A phenylalanine on a helix, with valines and a glycine nearby and charged residues around them, marked the binding site on the target, a DUF4911 domain-containing protein from Myxococcota. The binder was a 74-residue miniprotein. Every structure and outcome described here was computed, and none was measured.

Target sequence: MNPNAGMAVRRIVVRAKDVVFVKGVVEAHDGLAHVFAESGGDLTLASAPDREAELDELARDLARELDGIVS

Starting binder: MRRIKEPDLSADGRIILYLISRNPDGEPFDELVNEVMASLSPDARREFAAAGYDTGDIKTFLRRFLRFVLRRLR

Predicted starting complex, target first:
């Protein structure tokens, strides 16, 4: 089912120490996404739908850098 | 390619990139890391403390962080 005007989301799992890295990088991207941390390194990145491709690229790059996973 | 918002790196990304461009030697990068470390906002310092980083960990983090961010600016 397609969200209509909802957020684009990517989930990334990194080490808990890497959460600061992810937050800092996302903050550097001009309001690209909000970071939600449930616990430890389990993060959800949410962006406006029209920036989904940029969010996807960033999430993948972050996971590669931090040896995390994107889902 | 989306580049990082220059003034909003939380660590003044445009200024950081400018400093790197003026000093292409390896030493300028270490000095940039030290300058950013000294200029960290209170919010950034709280995030590091919450993540369990000591001062040496922060410096190592910043080297990795800045290299990653600068790579994406192209």
């Amino acid at each position: 089912m397609n969200p209509n005007a909802g957020m684009a989301v990517r989930r990334i799992v990194v080490r808990a120490k890497d959460v600061v890295f992810v937050k800092g990088v996302v903050e550097a991207h001009d309001g690209l996404a909000h970071v939600f941390a449930e616990s430890g390194g389990d993060l959800t990145l949410a962006s406006a739908p029209d920036r989904e491709a940029e969010l996807d690229e960033l999430a993948r790059d972050l996971a590669r850098e931090l040896d995390g996973i994107v889902s | 390619m989306r580049r990082i918002k220059e003034p909003d790196l939380s660590a003044d990304g445009r200024i950081i990139l400018y400093l790197i461009s003026r000093n292409p030697d390896g030493e300028p990068f270490d000095e940039l890391v030290n300058e950013v470390m000294a200029s960290l906002s209170p919010d950034a310092r709280r995030e590091f403390a919450a993540a369990g980083y000591d001062t040496g960990d922060i410096k190592t983090f910043l080297r990795r962080f800045l290299r990653f961010v600068l790579r994406r600016l192209r």

In the starting model, binder helix 4 laid F61, F65 and F68 against that phenylalanine, target F21, while binder R64, R71 and R72 paired with target acids. Each mutant was compared with the parent sequence, meaning the best design up to that point.

## Mutant 1: A51E

The interface after A51E was predicted to be about as stable as before. In helix 3, binder A51 had grazed target K17 and V20. The glutamate only brushed K17, forming no salt bridge despite its opposite charge, and binder Y53 lost its packing and backbone hydrogen bond with K17. The parent was kept.

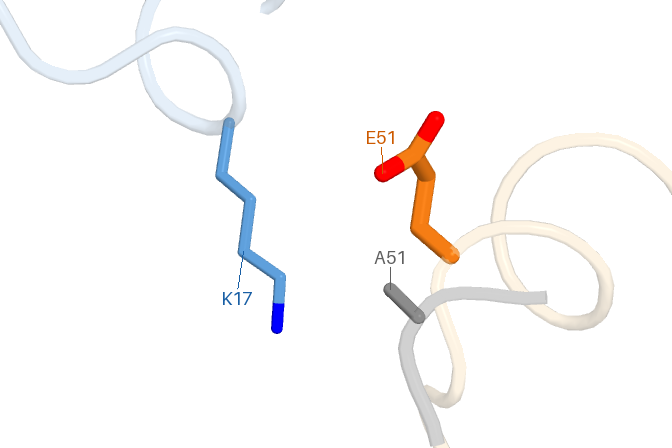
A51E beside target K17, with the old side chain in gray, the new one in orange and the target's residues in blue. Throughout, dashed lines are the polar contacts of just the one model drawn; some don't hold up in repeat predictions, and the text doesn't count them.

## Mutant 2: F65A+R71L

In the F65A+R71L mutant, modelled binding was weaker than in the parent. Binder F65 had covered target F21, G24 and V25, and binder R71 had formed a salt bridge with target D61. Alanine offers little surface and leucine no charge, so either could have been responsible. No reliable binding pose emerged, and both were dropped.

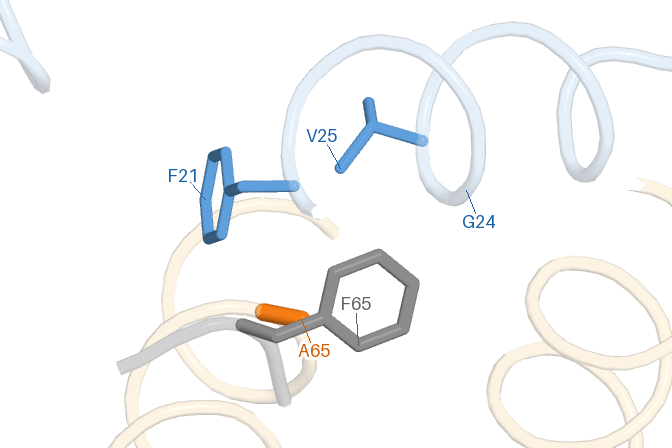
F65A with target F21, G24 and V25.

## Mutant 3: F61L

For F61L, the predicted outcome was a loss of affinity. The binder's ring had rested on target V20 and F21, whereas the leucine mutant could not be placed with confidence. Hydrophobicity alone seemed insufficient here, perhaps because a branched side chain cannot match a broad, flat ring. F61 stayed.

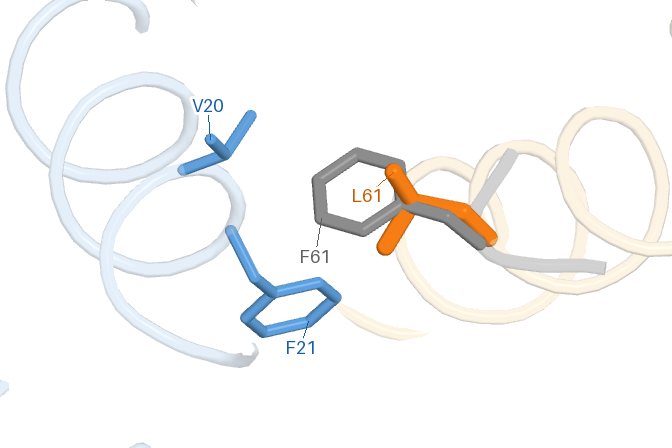
F61L with target V20 and F21.

## Mutant 4: R3L+E47V

The R3L+E47V mutant was expected to bind about as well as the parent. Neither original binder residue had touched the target consistently. The pose shifted, but L3 still found no lasting partner, and V47 in helix 3 only skimmed target V20. Neither replacement was carried forward.

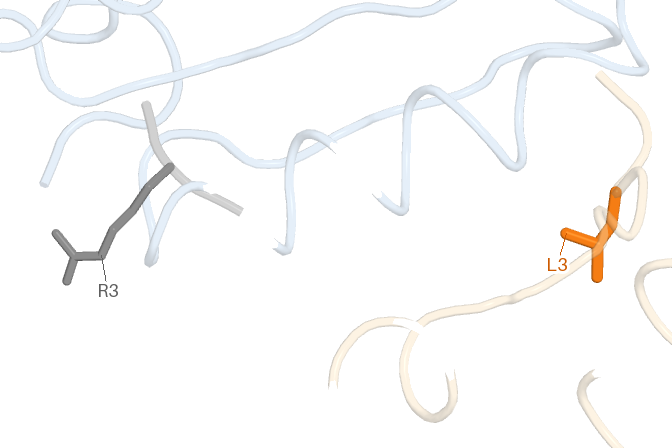
R3L, with no target residue close enough to be drawn.

## Mutant 5: F61V+F65A

F61V+F65A was computed to be unfavorable for binding. It removed the binder rings that had covered target V20, F21, G24 and V25, and the resulting pose was uncertain. Valine and alanine were probably too small to cover that patch, though their effects could not be separated. The parent stood.

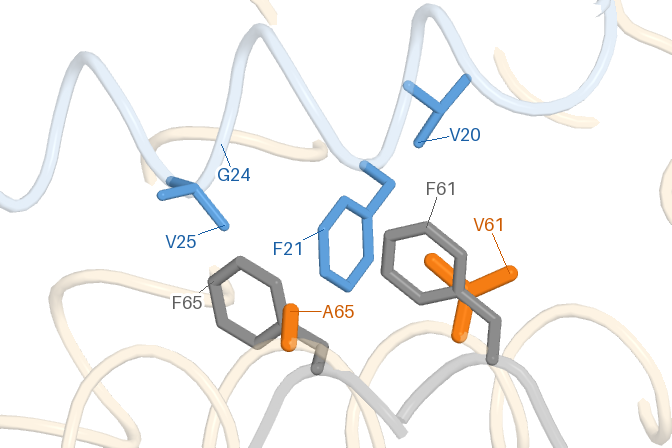
F61V+F65A with target V20, F21, G24 and V25.

## Mutant 6: R64K+R72V

The interface after R64K+R72V was predicted to be less stable. Binder R64, though close to the like-charged target R15, had lain against target F21 and held E65 by a salt bridge and a backbone hydrogen bond. Binder R72 had hydrogen-bonded to target H29, touched L58 and paired with D61. Lysine keeps the charge but has fewer hydrogen-bond donors, and valine offers neither. With no dependable pose to show which mattered, both arginines stayed.

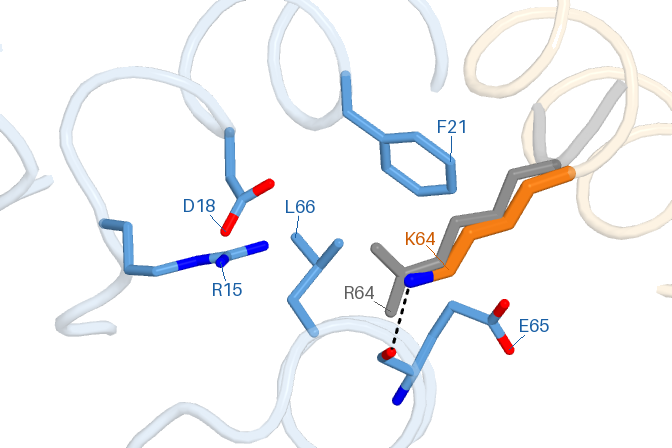
R64K with target R15, D18, F21, E65 and L66.

## Mutant 7: G13I+T55D

In the G13I+T55D mutant, modelled binding was far stronger than in the parent. Binder G13, in helix 1, had made no lasting contact, but in the shifted pose isoleucine packed against target G24, E27 and A28. Glycine and alanine leave room on a helix surface, which a bulky hydrophobic side chain can plausibly fill. Binder position 55 had no regular partner before or after, yet an indirect contribution could not be excluded. The pair entered the parent sequence together.

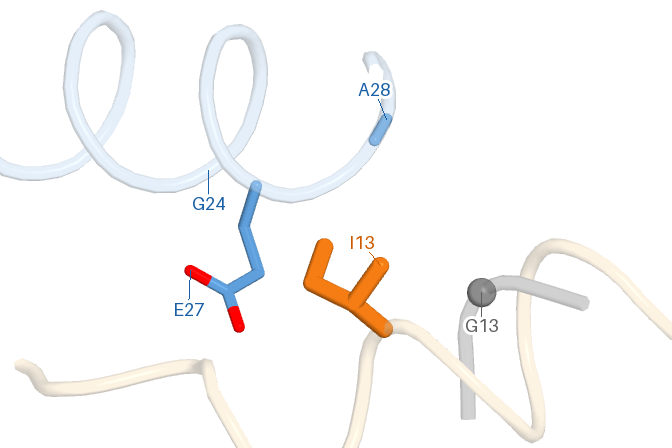
G13I with target G24, E27 and A28.

## Mutant 8: F68R+R72L

For F68R+R72L, the predicted outcome was a large loss of affinity. In the new parent, binder F68 sat among target F21, V25, D61, L62 and E65, and binder R72 had added a salt bridge to target E57. The mutant, which had no trustworthy pose, put charge at a largely hydrophobic spot and removed it beside acids. Either could have hurt, and both were discarded.

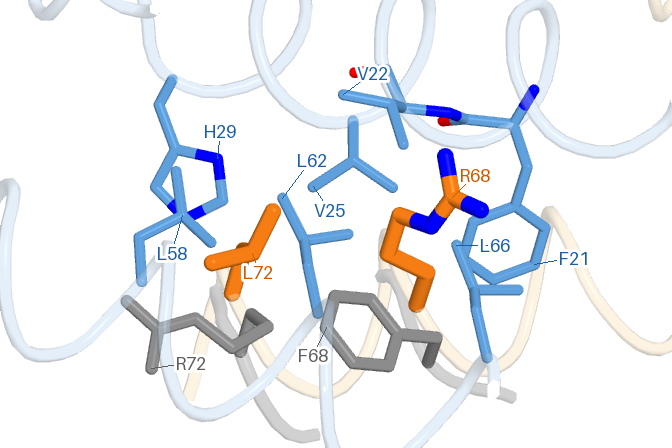
F68R+R72L with target residues including F21, V25, H29, L58 and L62.

## Mutant 9: F65L

The F65L mutant was expected to bind far less avidly than the parent. The binder's leucine still reached target F21 and V25 but lost G24. Because glycine has no side chain, a flat ring can lie close against the helix there, a fit that smaller aliphatic residues apparently could not reproduce. F65 was retained.

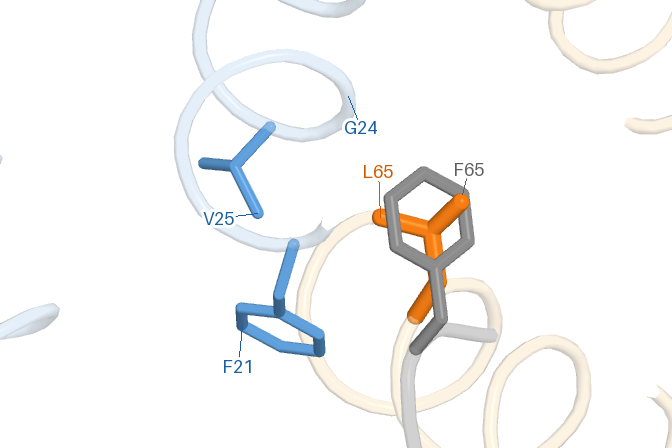
F65L with target F21, G24 and V25.

## Mutant 10: S10Y

S10Y was computed to be strongly unfavorable. Binder S10, in helix 1, had only just reached target E27, while tyrosine leaned on target K23 instead. The new contact did not explain the loss, although a larger side chain may have fitted poorly here. The serine stayed.

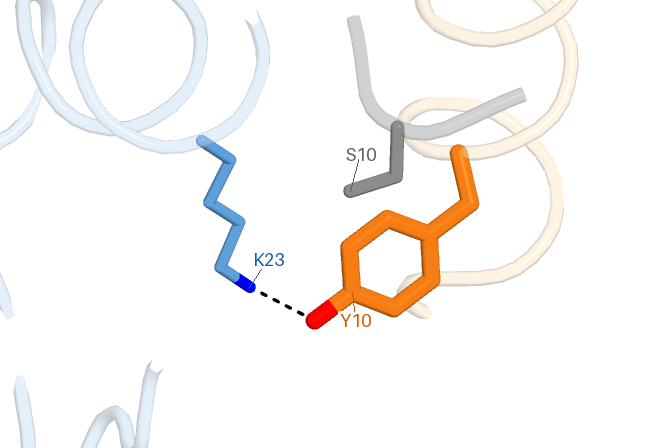
S10Y beside target K23.

## Mutant 11: F68D

The interface after F68D was predicted to be far less stable, and no convincing pose was found. The binder lost the ring that had met target F21, V25 and L62. Aspartate probably left that surface uncovered while bringing negative charge near target D61 and E65. It was not adopted.

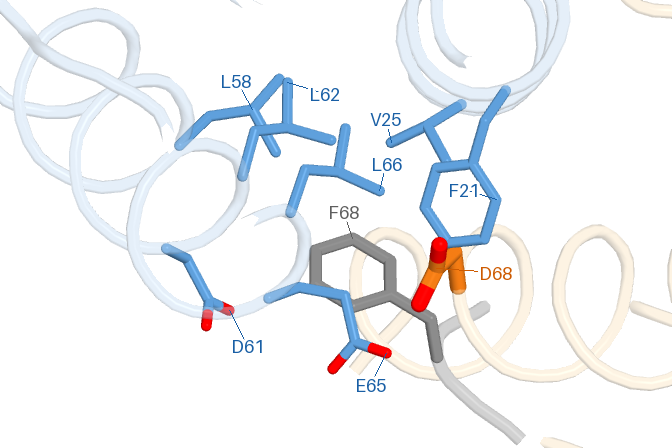
F68D with target residues including F21, V25, D61, L62 and E65.

## Mutant 12: L9V+F68L

In the L9V+F68L mutant, modelled binding was far weaker, and the pose was unresolved. Binder L9, in a loop, had rested on target V20, while F68 had filled the space beside target F21, V25 and L62. Both replacements were hydrophobic but smaller, suggesting that size mattered at one or both positions. The parent was unchanged.

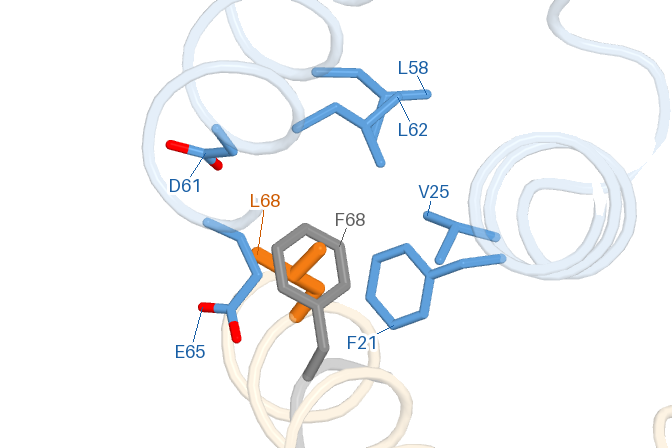
F68L with target F21, V25, L58, D61, L62 and E65.

## Mutant 13: P7A+S10N

For P7A+S10N, the predicted outcome was a large loss of affinity. Binder P7 had packed against target V20, a contact that alanine did not maintain. Binder N10 gained packing and a hydrogen bond with target E27, but the mutant still fared worse. Lost proline packing, a more flexible loop or the larger residue at position 10 could each have contributed. Neither replacement was kept.

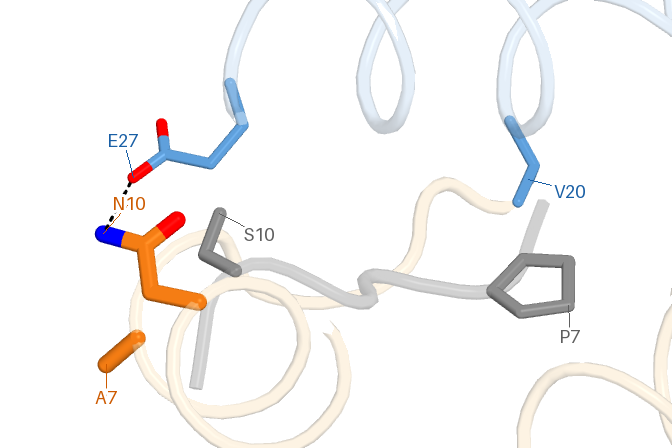
P7A+S10N with target V20 and E27.

## Mutant 14: M1S

The M1S mutant was expected to bind more avidly than the parent. Neither methionine nor serine at the binder's N-terminus touched the target consistently, so the contacts offered no explanation. M1S joined G13I+T55D in the parent sequence.

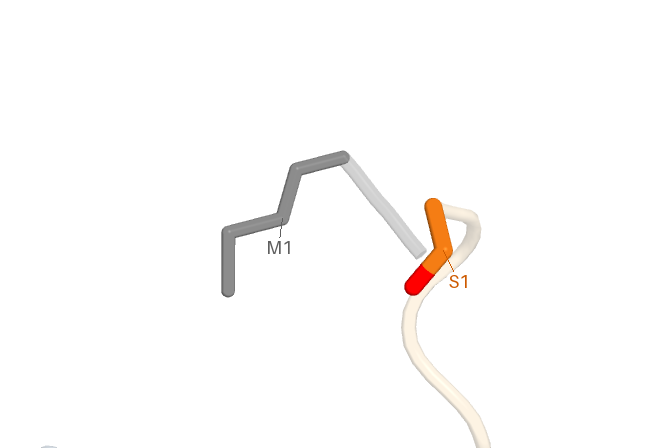
M1S, with no target residue near enough to be shown.

## Mutant 15: R72E

R72E was computed to be strongly unfavorable. Binder R72 had formed salt bridges with target E57 and D61, hydrogen-bonded to H29 and packed against H29 and L58. Glutamate instead lay against the like-charged D61, and binder R71 lost its own salt bridge to that residue. Together with the valine and leucine mutants, this suggested a need for positive charge here. R72 stayed.

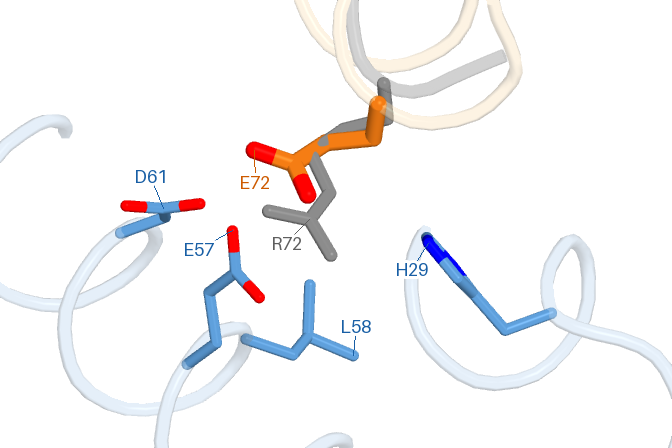
R72E with target H29, E57, L58 and D61.

## Mutant 16: D8N

The interface after D8N was predicted to be less stable. Binder D8, in a loop, had lightly touched target V20, and asparagine made no persistent contact. So small a change in contact hardly accounted for the result, and the aspartate was retained.

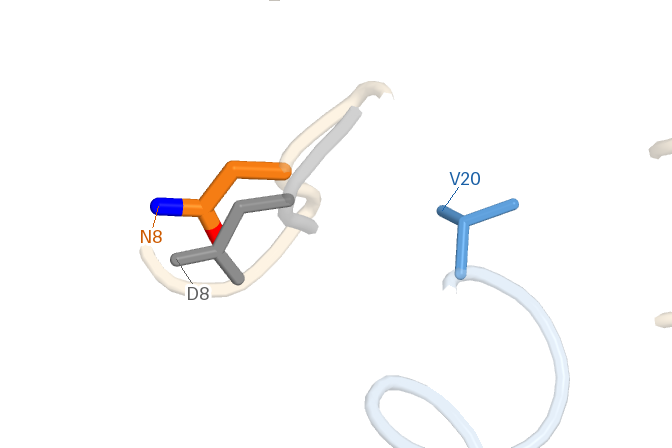
D8N near target V20.

## Mutant 17: I4L

In the I4L mutant, modelled binding was far weaker than in the parent. Binder I4 had touched target A28 in the starting design, but in this parent it had no regular partner, and neither did the leucine. The contacts left the loss unexplained, and I4 stayed.

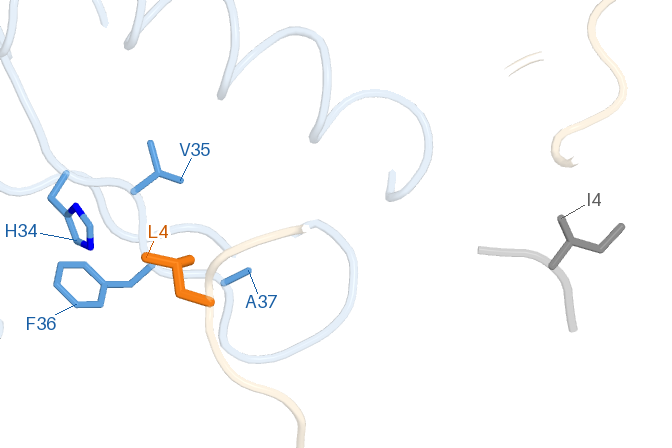
I4L with target H34, V35, F36 and A37.

## The final design

The best design carried M1S+G13I+T55D. It was predicted to bind far better than the starting binder, with a confidently modelled interface.

Final binder: SRRIKEPDLSADIRIILYLISRNPDGEPFDELVNEVMASLSPDARREFAAAGYDDGDIKTFLRRFLRFVLRRLR

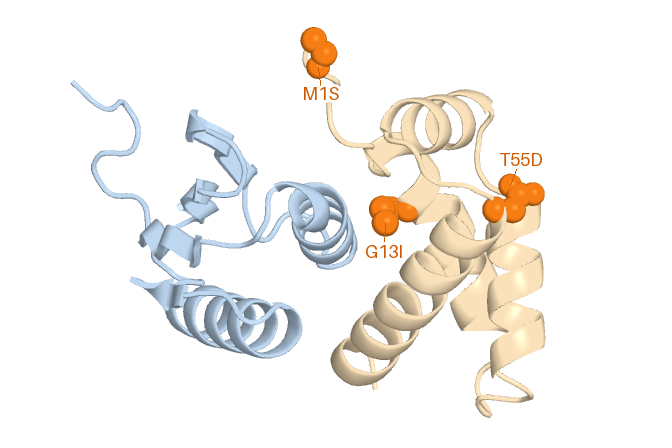
The final complex, with the target in pale blue, the binder in pale orange and the side chains that differ from the start as orange spheres.

## What the target wanted from a binder

The predictions favored an aromatic core on binder helix 4: F61 over target V20 and F21, F65 across F21, G24 and V25, and F68 among F21, V25 and L62. Beside it, the best model placed binder I13, a hydrophobic residue introduced together with D55, against target G24, E27 and A28. Binder L17 also met target A28, while binder P7 and L9 covered target V20.

Around this core, the predictions favored arginines facing the target's acids: binder R64 at target E65, R71 at D61, and R72 at E57 and D61. Only R72 was tested alone.

They disfavored shrinking the rings, even to leucine, placing negative charge at binder positions 68 or 72, and probably enlarging binder S10. They also preferred binder S1, I4 and D8 to the alternatives tried, for reasons the contacts did not reveal.